# Design review of a minibinder against SoxX

The starting design was a 76-residue minibinder with three helices, modelled against a loop-rich face of SoxX, the sulfur oxidation c-type cytochrome from Alphaproteobacteria. All structures and outcomes here were computed, and none was measured.

Target sequence: MLSARLTLAAAALCAGITAAAAKDIPPGDVKIVDGKLAEAVSDTAASAADGRKFFADRKLGNCLACHANSDLSEQQFHGEVGPSMDGVGARWTPEELRAIVVNSKAVFGAQTVMPGFYSLEVGKDVAEKFQGKTILSAEQVESIVAYLATLK

Starting binder sequence: SEEEERLLVKLLKKYGLNGKDSAEGQIYREYFDDPEFAKYDDDEEDDEELSDEEFDELNRLFNKLMKKKFKGKFKF

Predicted starting complex, target first:
Amino acid sequence: MLSARLTLAAAALCAGITAAAAKDIPPGDVKIVDGKLAEAVSDTAASAADGRKFFADRKLGNCLACHANSDLSEQQFHGEVGPSMDGVGARWTPEELRAIVVNSKAVFGAQTVMPGFYSLEVGKDVAEKFQGKTILSAEQVESIVAYLATLK
Amino acid sequence: SEEEERLLVKLLKKYGLNGKDSAEGQIYREYFDDPEFAKYDDDEEDDEELSDEEFDELNRLFNKLMKKKFKGKFKF
């Protein structure tokens, strides 16, 4: 009986150290304070190059629908509903950018048109298979933030 | 116009954005009172893809209608 308890503890240590499982902060546990989100929502290494692709991807956040971005001049459509992303990494810290992408309404209030891309407050009236999900994954959020931080 | 709004809804439905957790769907749902938008078919939307041209038309219409609706409210 004691050996089984010690075996479970050792297995838990191995399972607890299993880096095979990425550690995402669930959207409901995100804490935005004073317009900043200091902790990354994914422990997967962020890639600015992947963030650039995710920013341009019409099937993900579709960011170009509202934001022009001269770094993506090969893309045909750039919207103007929101501000241009040119220089955005000089205007905001990475922690502020993360907060905005995760839950822009928590940063700017209900007046912003931009939805939270890692928030369960969106998606209430969606098909059952999408309920409880966010628009972007935690990894996609972090890579987009890393990309935006490079736009100076 | 009403014709442009109907086309936007048609395109949003074609890609399944009325039933998916998408930025366009959430913005439309929040800022337009259109009961037809909530009608979706779970089985159909996973297999349909918009062409690049259809996406550009969707984005163009979306941008046009949102600019008209909000009249320059561009903080982020």
């Amino acid at each position: 009986m004691l050996s089984a308890r010690l075996t479970l503890a050792a297995a838990a240590l191995c399972a607890g150290i299993t880096a095979a499982a990425a550690k995402d902060i669930p959207p409901g546990d995100v804490k935005i304070v004073d317009g900043k989100l200091a902790e990354a929502v994914s422990d997967t290494a962020a890639s600015a190059a992947d963030g650039r692709k995710f920013f341009a991807d019409r099937k993900l956040g579709n960011c170009l629908a509202c934001h022009a971005n001269s770094d993506l001049s090969e893309q045909q459509f750039h919207g103007e509903v929101g501000p241009s992303m040119d220089g955005v990494g000089a205007r905001w810290t990475p922690e502020e950018l993360r907060a905005i992408v995760v839950n822009s309404k928590a940063v700017f209030g209900a007046q912003t048109v931009m939805p939270g891309f890692y928030s369960l407050e969106v998606g209430k009236d969606v098909a059952e298979k999408f309920q409880g999900k966010t628009i972007l994954s935690a990894e996609q959020v972090e890579s987009i933030v890393a990309y935006l931080a490079t736009l100076k | 116009s009403e014709e442009e709004e109907r086309l936007l809804v048609k395109l949003l439905k074609k890609y399944g954005l009325n039933g998916k957790d998408s930025a366009e769907g959430q913005i439309y749902r929040e800022y337009f009172d259109d009961p037809e938008f909530a009608k979706y078919d779970d089985d159909e939307e996973d297999d349909e893809e918009l062409s690049d041209e259809e996406f550009d038309e969707l984005n163009r219409l979306f941008n046009k209608l949102m600019k008209k609706k909000f009249k320059g409210k561009f903080k982020f």

The binder's loop from Gly19 to Ser22 lay near target Ala127 and Phe130, and led into helix 2, which crossed target Asn62, Pro115 and Phe117. Helix 3 ran from target Arg58 to Phe77 and Glu80, with salt bridges at both ends. The binder's tail passed target Val81 and Val113 and ended in Phe76, which sat in a largely hydrophobic pocket.

## The tail and the turn into helix 2

The first step combined binder Asn59 to Leu, Lys67 to His and Phe76 to Gln, and was predicted to bind worse than the start. Asn59 had hydrogen-bonded to target Asn62, Lys67 had paired with target Glu80, and Phe76 had nestled among target Met85, Trp92, Ile100 and their neighbours. The variant could not be placed reliably. Losing any of these interactions might have hurt, and their effects could not be separated.

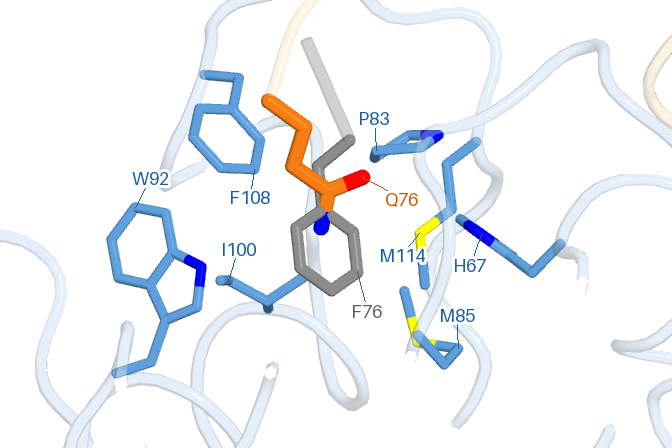
Phe76 to Gln, with the old side chain in gray, the new one in orange, and target residues including Met85, Trp92 and Phe108 in blue. Only one of the repeated predictions is pictured each time, with dashes for its possible hydrogen bonds; a bond that most other predictions lack is treated as absent in the text.

The next step made Ser22 to Tyr, Tyr31 to His and Phe74 to Asn in the starting binder, and came out behind in the prediction. Ser22 had only grazed target Ile135, while Tyr31 had rested on target Val113 and bonded to the Thr112 backbone, and Phe74 had covered target Val81. No dependable binding pose emerged, so neither the lost aromatic packing nor the added bulk could be singled out.

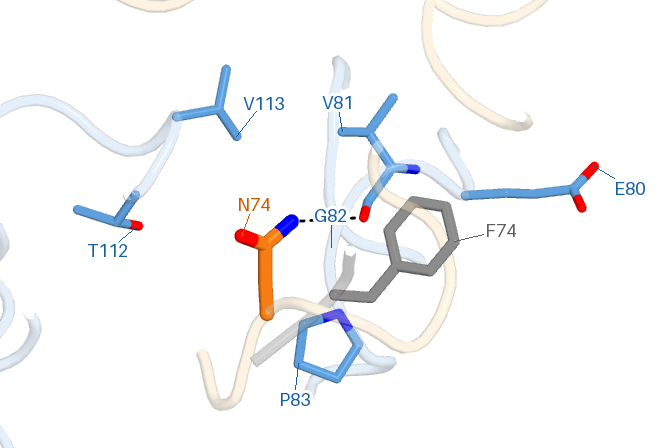
Phe74 to Asn, shown with target Glu80, Val81, Pro83 and Val113.

Binder Lys20 to Gln, Asp21 to Pro and Asp42 to Glu were then tried together, and predicted affinity increased. Gln20 lay against target Phe130 as the lysine had, and position 42 had no consistent contact before or after. Where Asp21 had merely brushed the surface, Pro21 packed against target Val126, Phe130, Lys133 and Thr134. Proline restricts the backbone and offers an uncharged ring, which plausibly suited this partly hydrophobic patch. Binder Ala23 also reached target Pro115, although binder Tyr31 lost its bond to target Thr112. This design became the current lead, with all three substitutions carried forward.

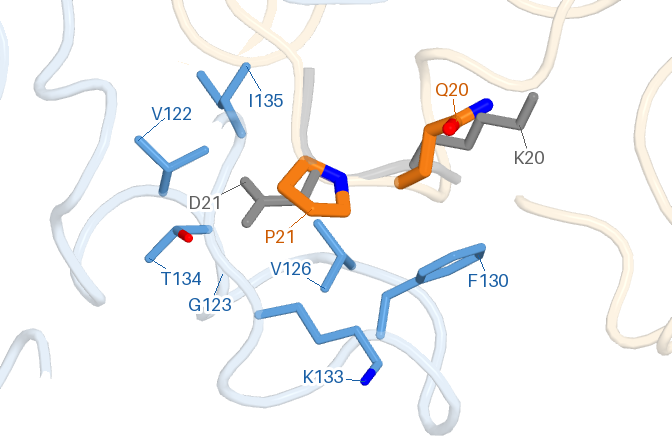
Asp21 to Pro and Lys20 to Gln, beside target Val126, Phe130, Lys133 and Thr134.

Binder Ala23 to Pro left predicted affinity about the same and was not kept. The alanine had touched target Pro115 and Phe117; the proline retained Phe117 and exchanged Pro115 for Gly61 and Ile135. Proline is often tolerated at the beginning of a helix, which may explain the even trade.

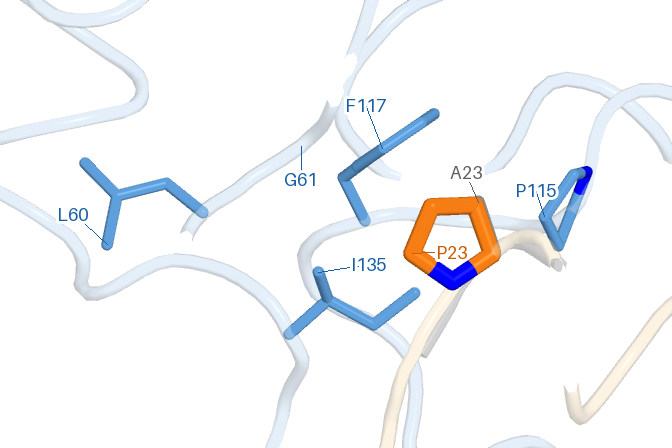
Ala23 to Pro, among target Gly61, Pro115, Phe117 and Ile135.

With Lys75 to Pro, the binder was predicted to bind better. Lys75 had leaned on target Phe108 and shared a backbone hydrogen bond with target Gln111. Pro75 gave up that bond but packed against both residues. Elsewhere, binder Tyr31 recovered its bond to target Thr112, and binder Lys67 lost its packing against target Glu80. A stiffer backbone may have helped present the neighbouring Phe76 to its pocket. Pro75 joined the current lead.

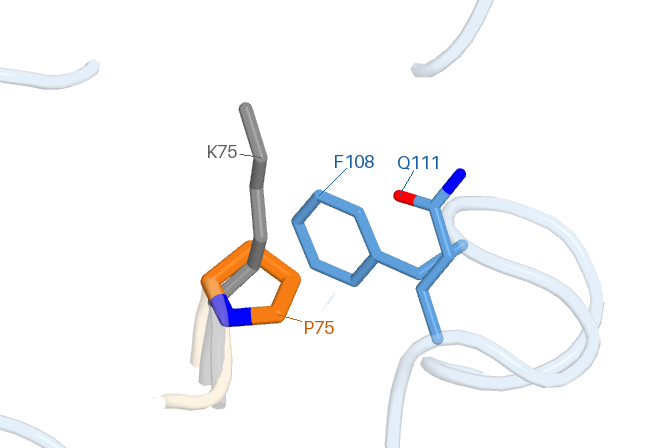
Lys75 to Pro, next to target Phe108 and Gln111.

## Helix 2 and its flanking loops

Binder Glu24 to Ile was predicted to bind far worse. The glutamate had both touched and hydrogen-bonded to target Asn62, whereas isoleucine met target Ala65 instead. The bond from binder Tyr31 to target Lys105 also disappeared. The amide of Asn62 probably needed a polar partner here, and extra packing by binder Ile27 and Phe76 did not compensate.

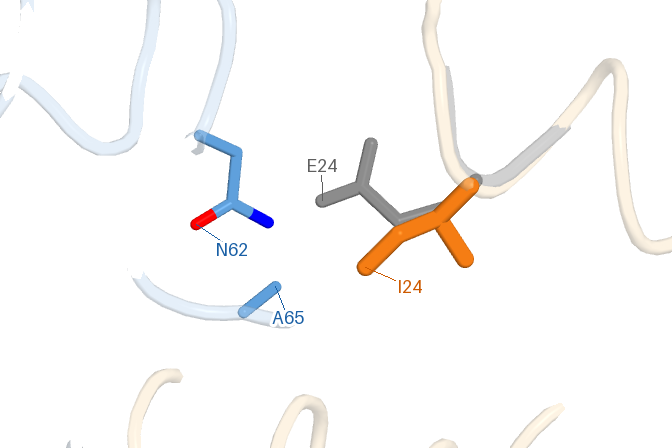
Glu24 to Ile, with target Asn62 and Ala65.

When binder Gln26 to Phe was tried, predicted affinity decreased sharply. Gln26 had lain against target Pro115 and Val122, while the ring contacted Val122 and Gly123. Binder Pro21 also came away from target Lys133, Thr134 and Ile135, suggesting that the larger side chain was accommodated at the expense of the nearby loop.

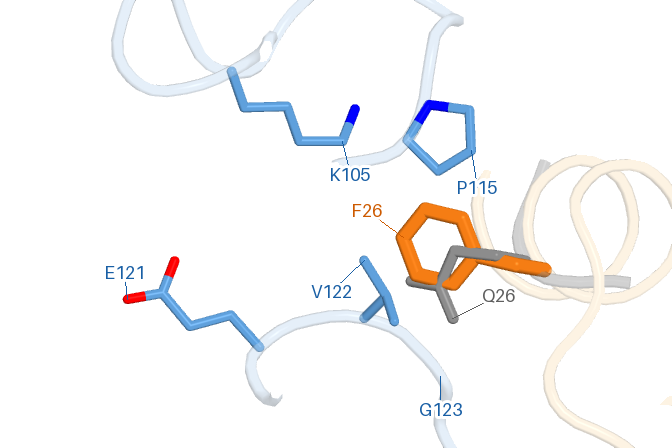
Gln26 to Phe, near target Pro115, Val122 and Gly123.

Binder Pro21 to Leu came out far behind the current lead in the prediction. Leucine kept the proline's contacts with target Phe130, Lys133, Thr134 and Ile135 and added Val122 and Val126, so local packing did not explain the loss. Proline's backbone constraint may have mattered more than the surface it covered. Farther away, binder Gln26 left target Pro115 and binder Phe76 left target Leu97.

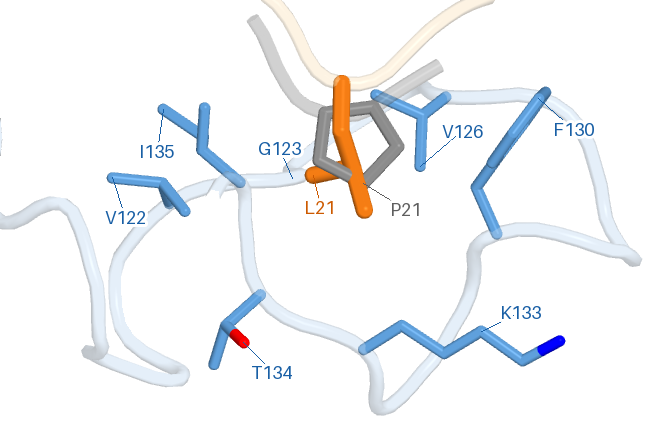
Pro21 to Leu, with target Val122, Val126, Phe130 and Ile135.

The step from binder Glu45 to Met made no appreciable difference to predicted binding, and the current lead stayed. The glutamate had no lasting contact, and methionine only skimmed target Ala127, consistent with a peripheral position. The bond between binder Tyr31 and target Thr112 vanished without evident cost.

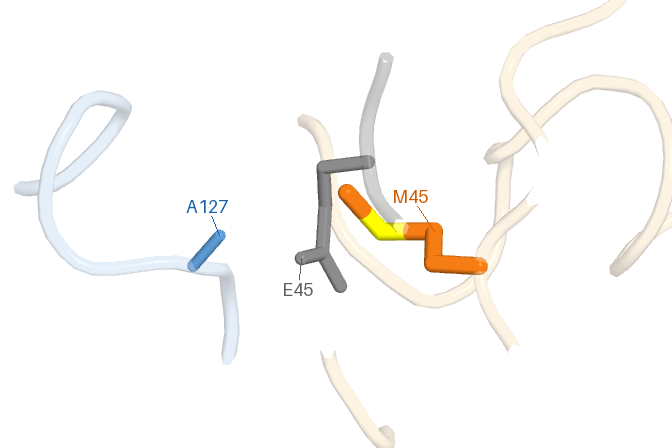
Glu45 to Met near target Ala127, with the old binder laid onto the new pose.

Binder Ser22 to Val was expected to hurt considerably. Serine had made only glancing contact with target Val122 and Ile135, yet the valine variant had no trustworthy placement on the target. Such light contacts could not account for the result. A small polar residue may have permitted a loop shape that a bulkier one disfavored.

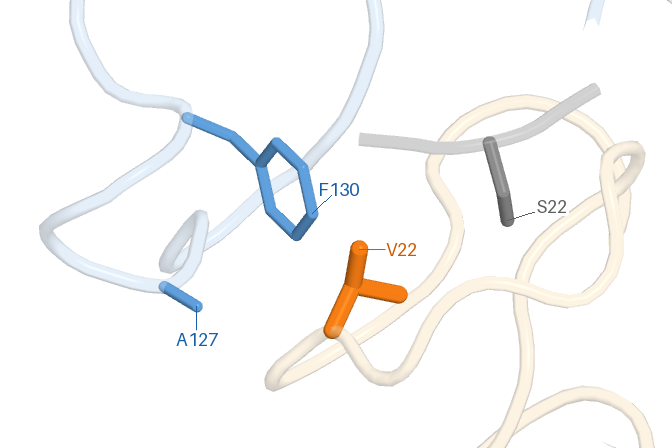
Ser22 to Val with target Ala127 and Phe130, the old binder superimposed on the new pose.

Binder Pro21 to Asp restored the starting residue, and predicted affinity decreased steeply. Firm packing on target Phe130, Lys133, Thr134 and Ile135 faded to light contact, and binder Ala23 and Gln26 both lost target Pro115. A more flexible, charged residue seemed poorly suited to this patch. Because Gln20 and Glu42 remained, this step isolated Pro21 as an important contributor to the current lead.

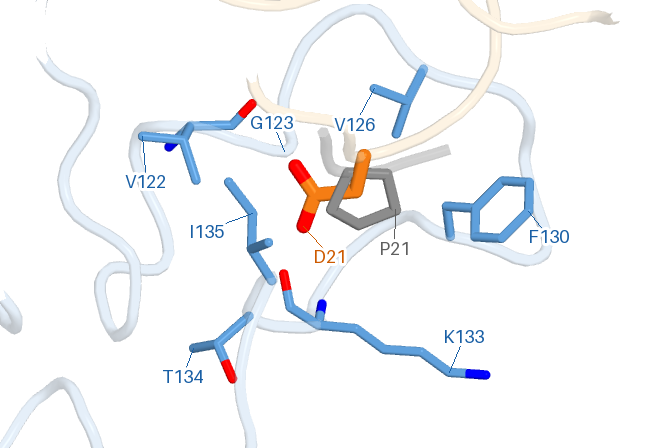
Pro21 to Asp, beside target Phe130, Lys133, Thr134 and Ile135.

With Gln20 to His, the binder was predicted to bind much worse. Both side chains rested on target Phe130, so the difference was not apparent there. However, binder Pro21 lost target Lys133 and Thr134, and binder Glu24 lost its packing against target Asn62. The rigid imidazole may have disturbed how the loop and adjoining helix were seated.

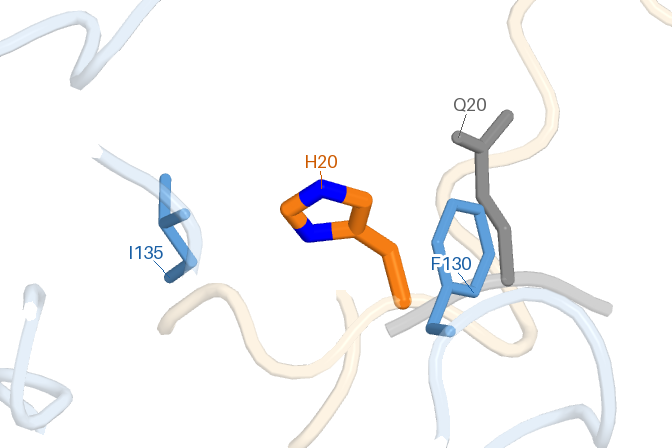
Gln20 to His with target Phe130 and Ile135, the old binder overlaid on the new pose.

## The aromatic residues of the tail and helix 3

Binder Phe74 to Tyr fell far behind in the prediction. Phenylalanine had spanned target Val81 and Val113, but tyrosine kept only Val81. Along the tail, Pro75 traded target Phe108 for Val113, and Phe76 traded target His67 for Pro83. A hydroxyl is costly to bury without a partner, and accommodating it may have displaced the tail.

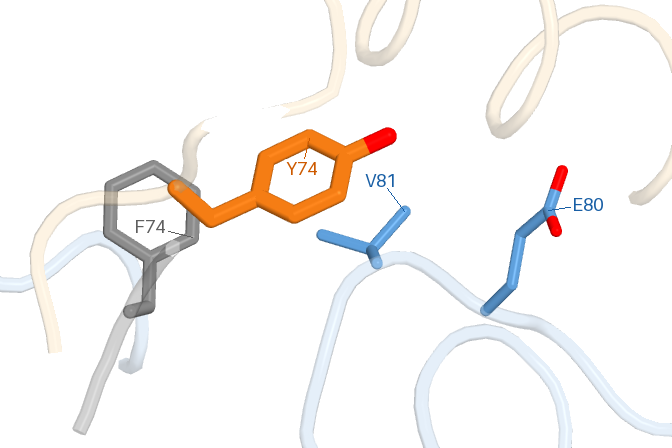
Phe74 to Tyr by target Glu80 and Val81, with the old binder laid onto the new pose.

Binder Phe76 to Leu brought a large decrease in predicted affinity. The ring had reached target His67, Met85, Val88, Trp92, Leu97, Ile100, Phe108 and Met114, of which leucine retained only Phe108. Hydrophobic character alone thus appeared insufficient, and the pocket probably required the reach and flat shape of the ring. That reading also fitted the earlier variant containing Gln76.

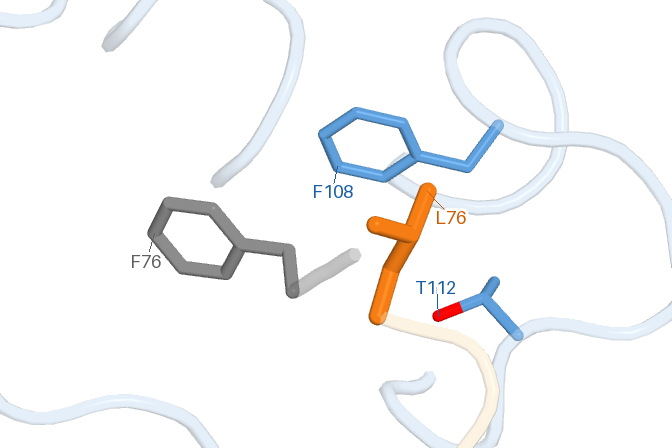
Phe76 to Leu with target Phe108 and Thr112, the old binder superimposed on the new pose.

Binder Phe55 to Trp came out ahead in the prediction. Both rings lay against target Arg58, and no contact was gained or lost elsewhere. The broader, electron-rich indole may have made a better cation–π partner for the arginine, although the contacts alone did not establish this. Trp55 was carried into the current lead.

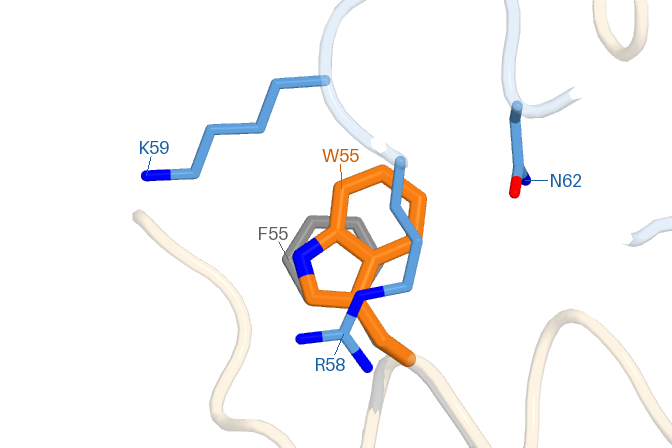
Phe55 to Trp, alongside target Arg58, Lys59 and Asn62.

## The loop before helix 2 and the face of helix 3

Binder Pro21 to Phe was predicted to bind far worse. Of the proline's partners, the phenyl ring kept only target Phe130. Binder Gln20 lost that same residue, and binder Gly19 lost its backbone bond to target Ala127. New salt bridges to target Asp125 and Lys129 did not offset this. As with leucine and aspartate, removing the proline's constraint was a plausible cause.

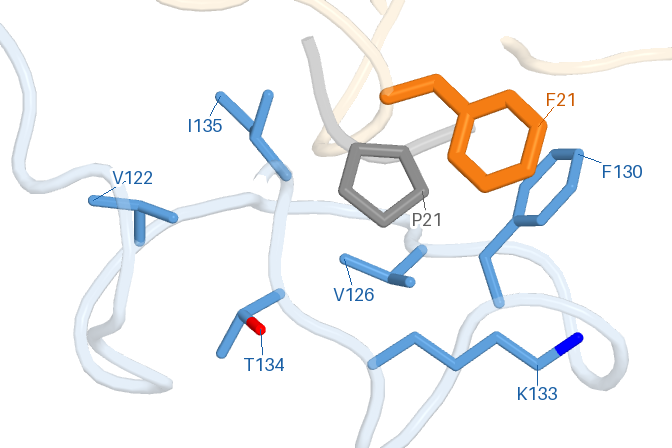
Pro21 to Phe, among target Val126, Phe130, Lys133 and Ile135.

Another step combined binder Gly19 to Val, Trp55 to Asp and Met66 to Trp, and was expected to hurt greatly. Val19 lost the glycine's backbone bond to target Ala127. Asp55 replaced ring packing on target Arg58 with a salt bridge, and Trp66 scarcely reached target Val113, where methionine had fitted against both Val81 and Val113. The new charge pair did not rescue the combination, but no single substitution could be blamed.

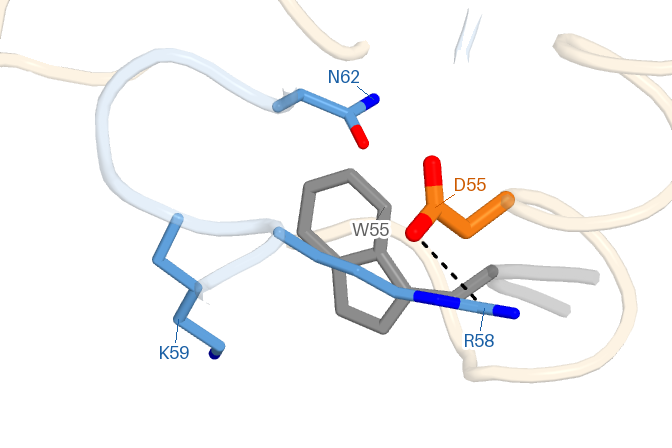
Trp55 to Asp, with target Arg58, Lys59 and Asn62.

With binder Ser22 to Trp, predicted affinity decreased markedly. Serine had grazed target Ile135, whereas tryptophan brushed target Asn62 and Pro115 in a shifted pose. Binder Pro21 lost target Lys133 and Thr134, and binder Ala23 lost target Pro115. Together with the valine variant and the mixed variant containing Tyr22, this suggested little tolerance for bulk at this position.

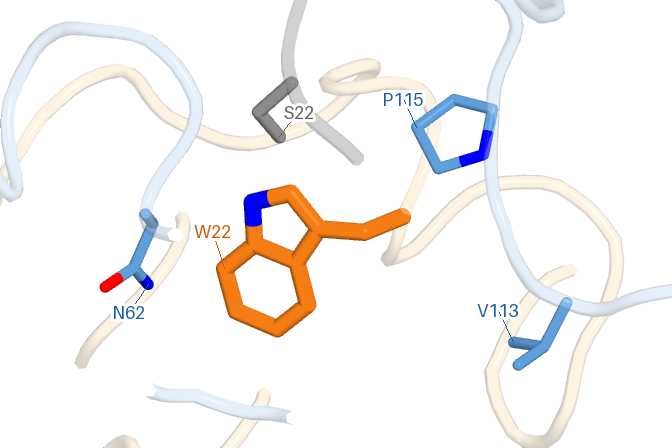
Ser22 to Trp with target Asn62, Val113 and Pro115, the old binder overlaid on the new pose.

## The whole interface

The best design overall carried Lys20 to Gln, Asp21 to Pro, Asp42 to Glu, Phe55 to Trp and Lys75 to Pro. It was predicted to bind far better than the start, and its interface was modelled with confidence.

Final binder sequence: SEEEERLLVKLLKKYGLNGQPSAEGQIYREYFDDPEFAKYDEDEEDDEELSDEEWDELNRLFNKLMKKKFKGKFPF

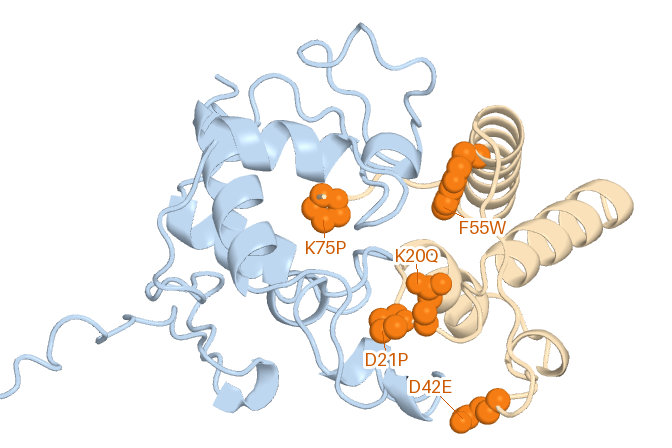
The final complex, with the target in pale blue, the binder in pale orange and the side chains that differ from the start as orange spheres.

The predictions favored a tightly shaped binder loop against the target patch around Phe130. Proline at 21 outperformed Asp, Leu and Phe, a small serine suited 22, and glutamine was preferred to histidine at 20. Gly19 supplied a backbone bond, though it was never changed alone. Whether Gln20 and Glu42 improved on the starting residues remained unresolved.

In the binder's tail, the predictions favored phenylalanine at 74 over the target valines, proline at 75, and phenylalanine at 76 to fill the hydrophobic pocket. On its helices, they favored tryptophan at 55 against target Arg58, a hydrogen-bonding glutamate at 24 for target Asn62, and glutamine at 26. The salt bridges from binder Asp52 and Asp56 to target Arg58 were retained but untested, while binder positions 23 and 45 each tolerated the one substitution tried.

The changes to avoid, by these predictions, were replacing binder Pro21, adding bulk at 22 or 26, making 24 hydrophobic, adding a hydroxyl at 74 and shrinking the side chain at 76.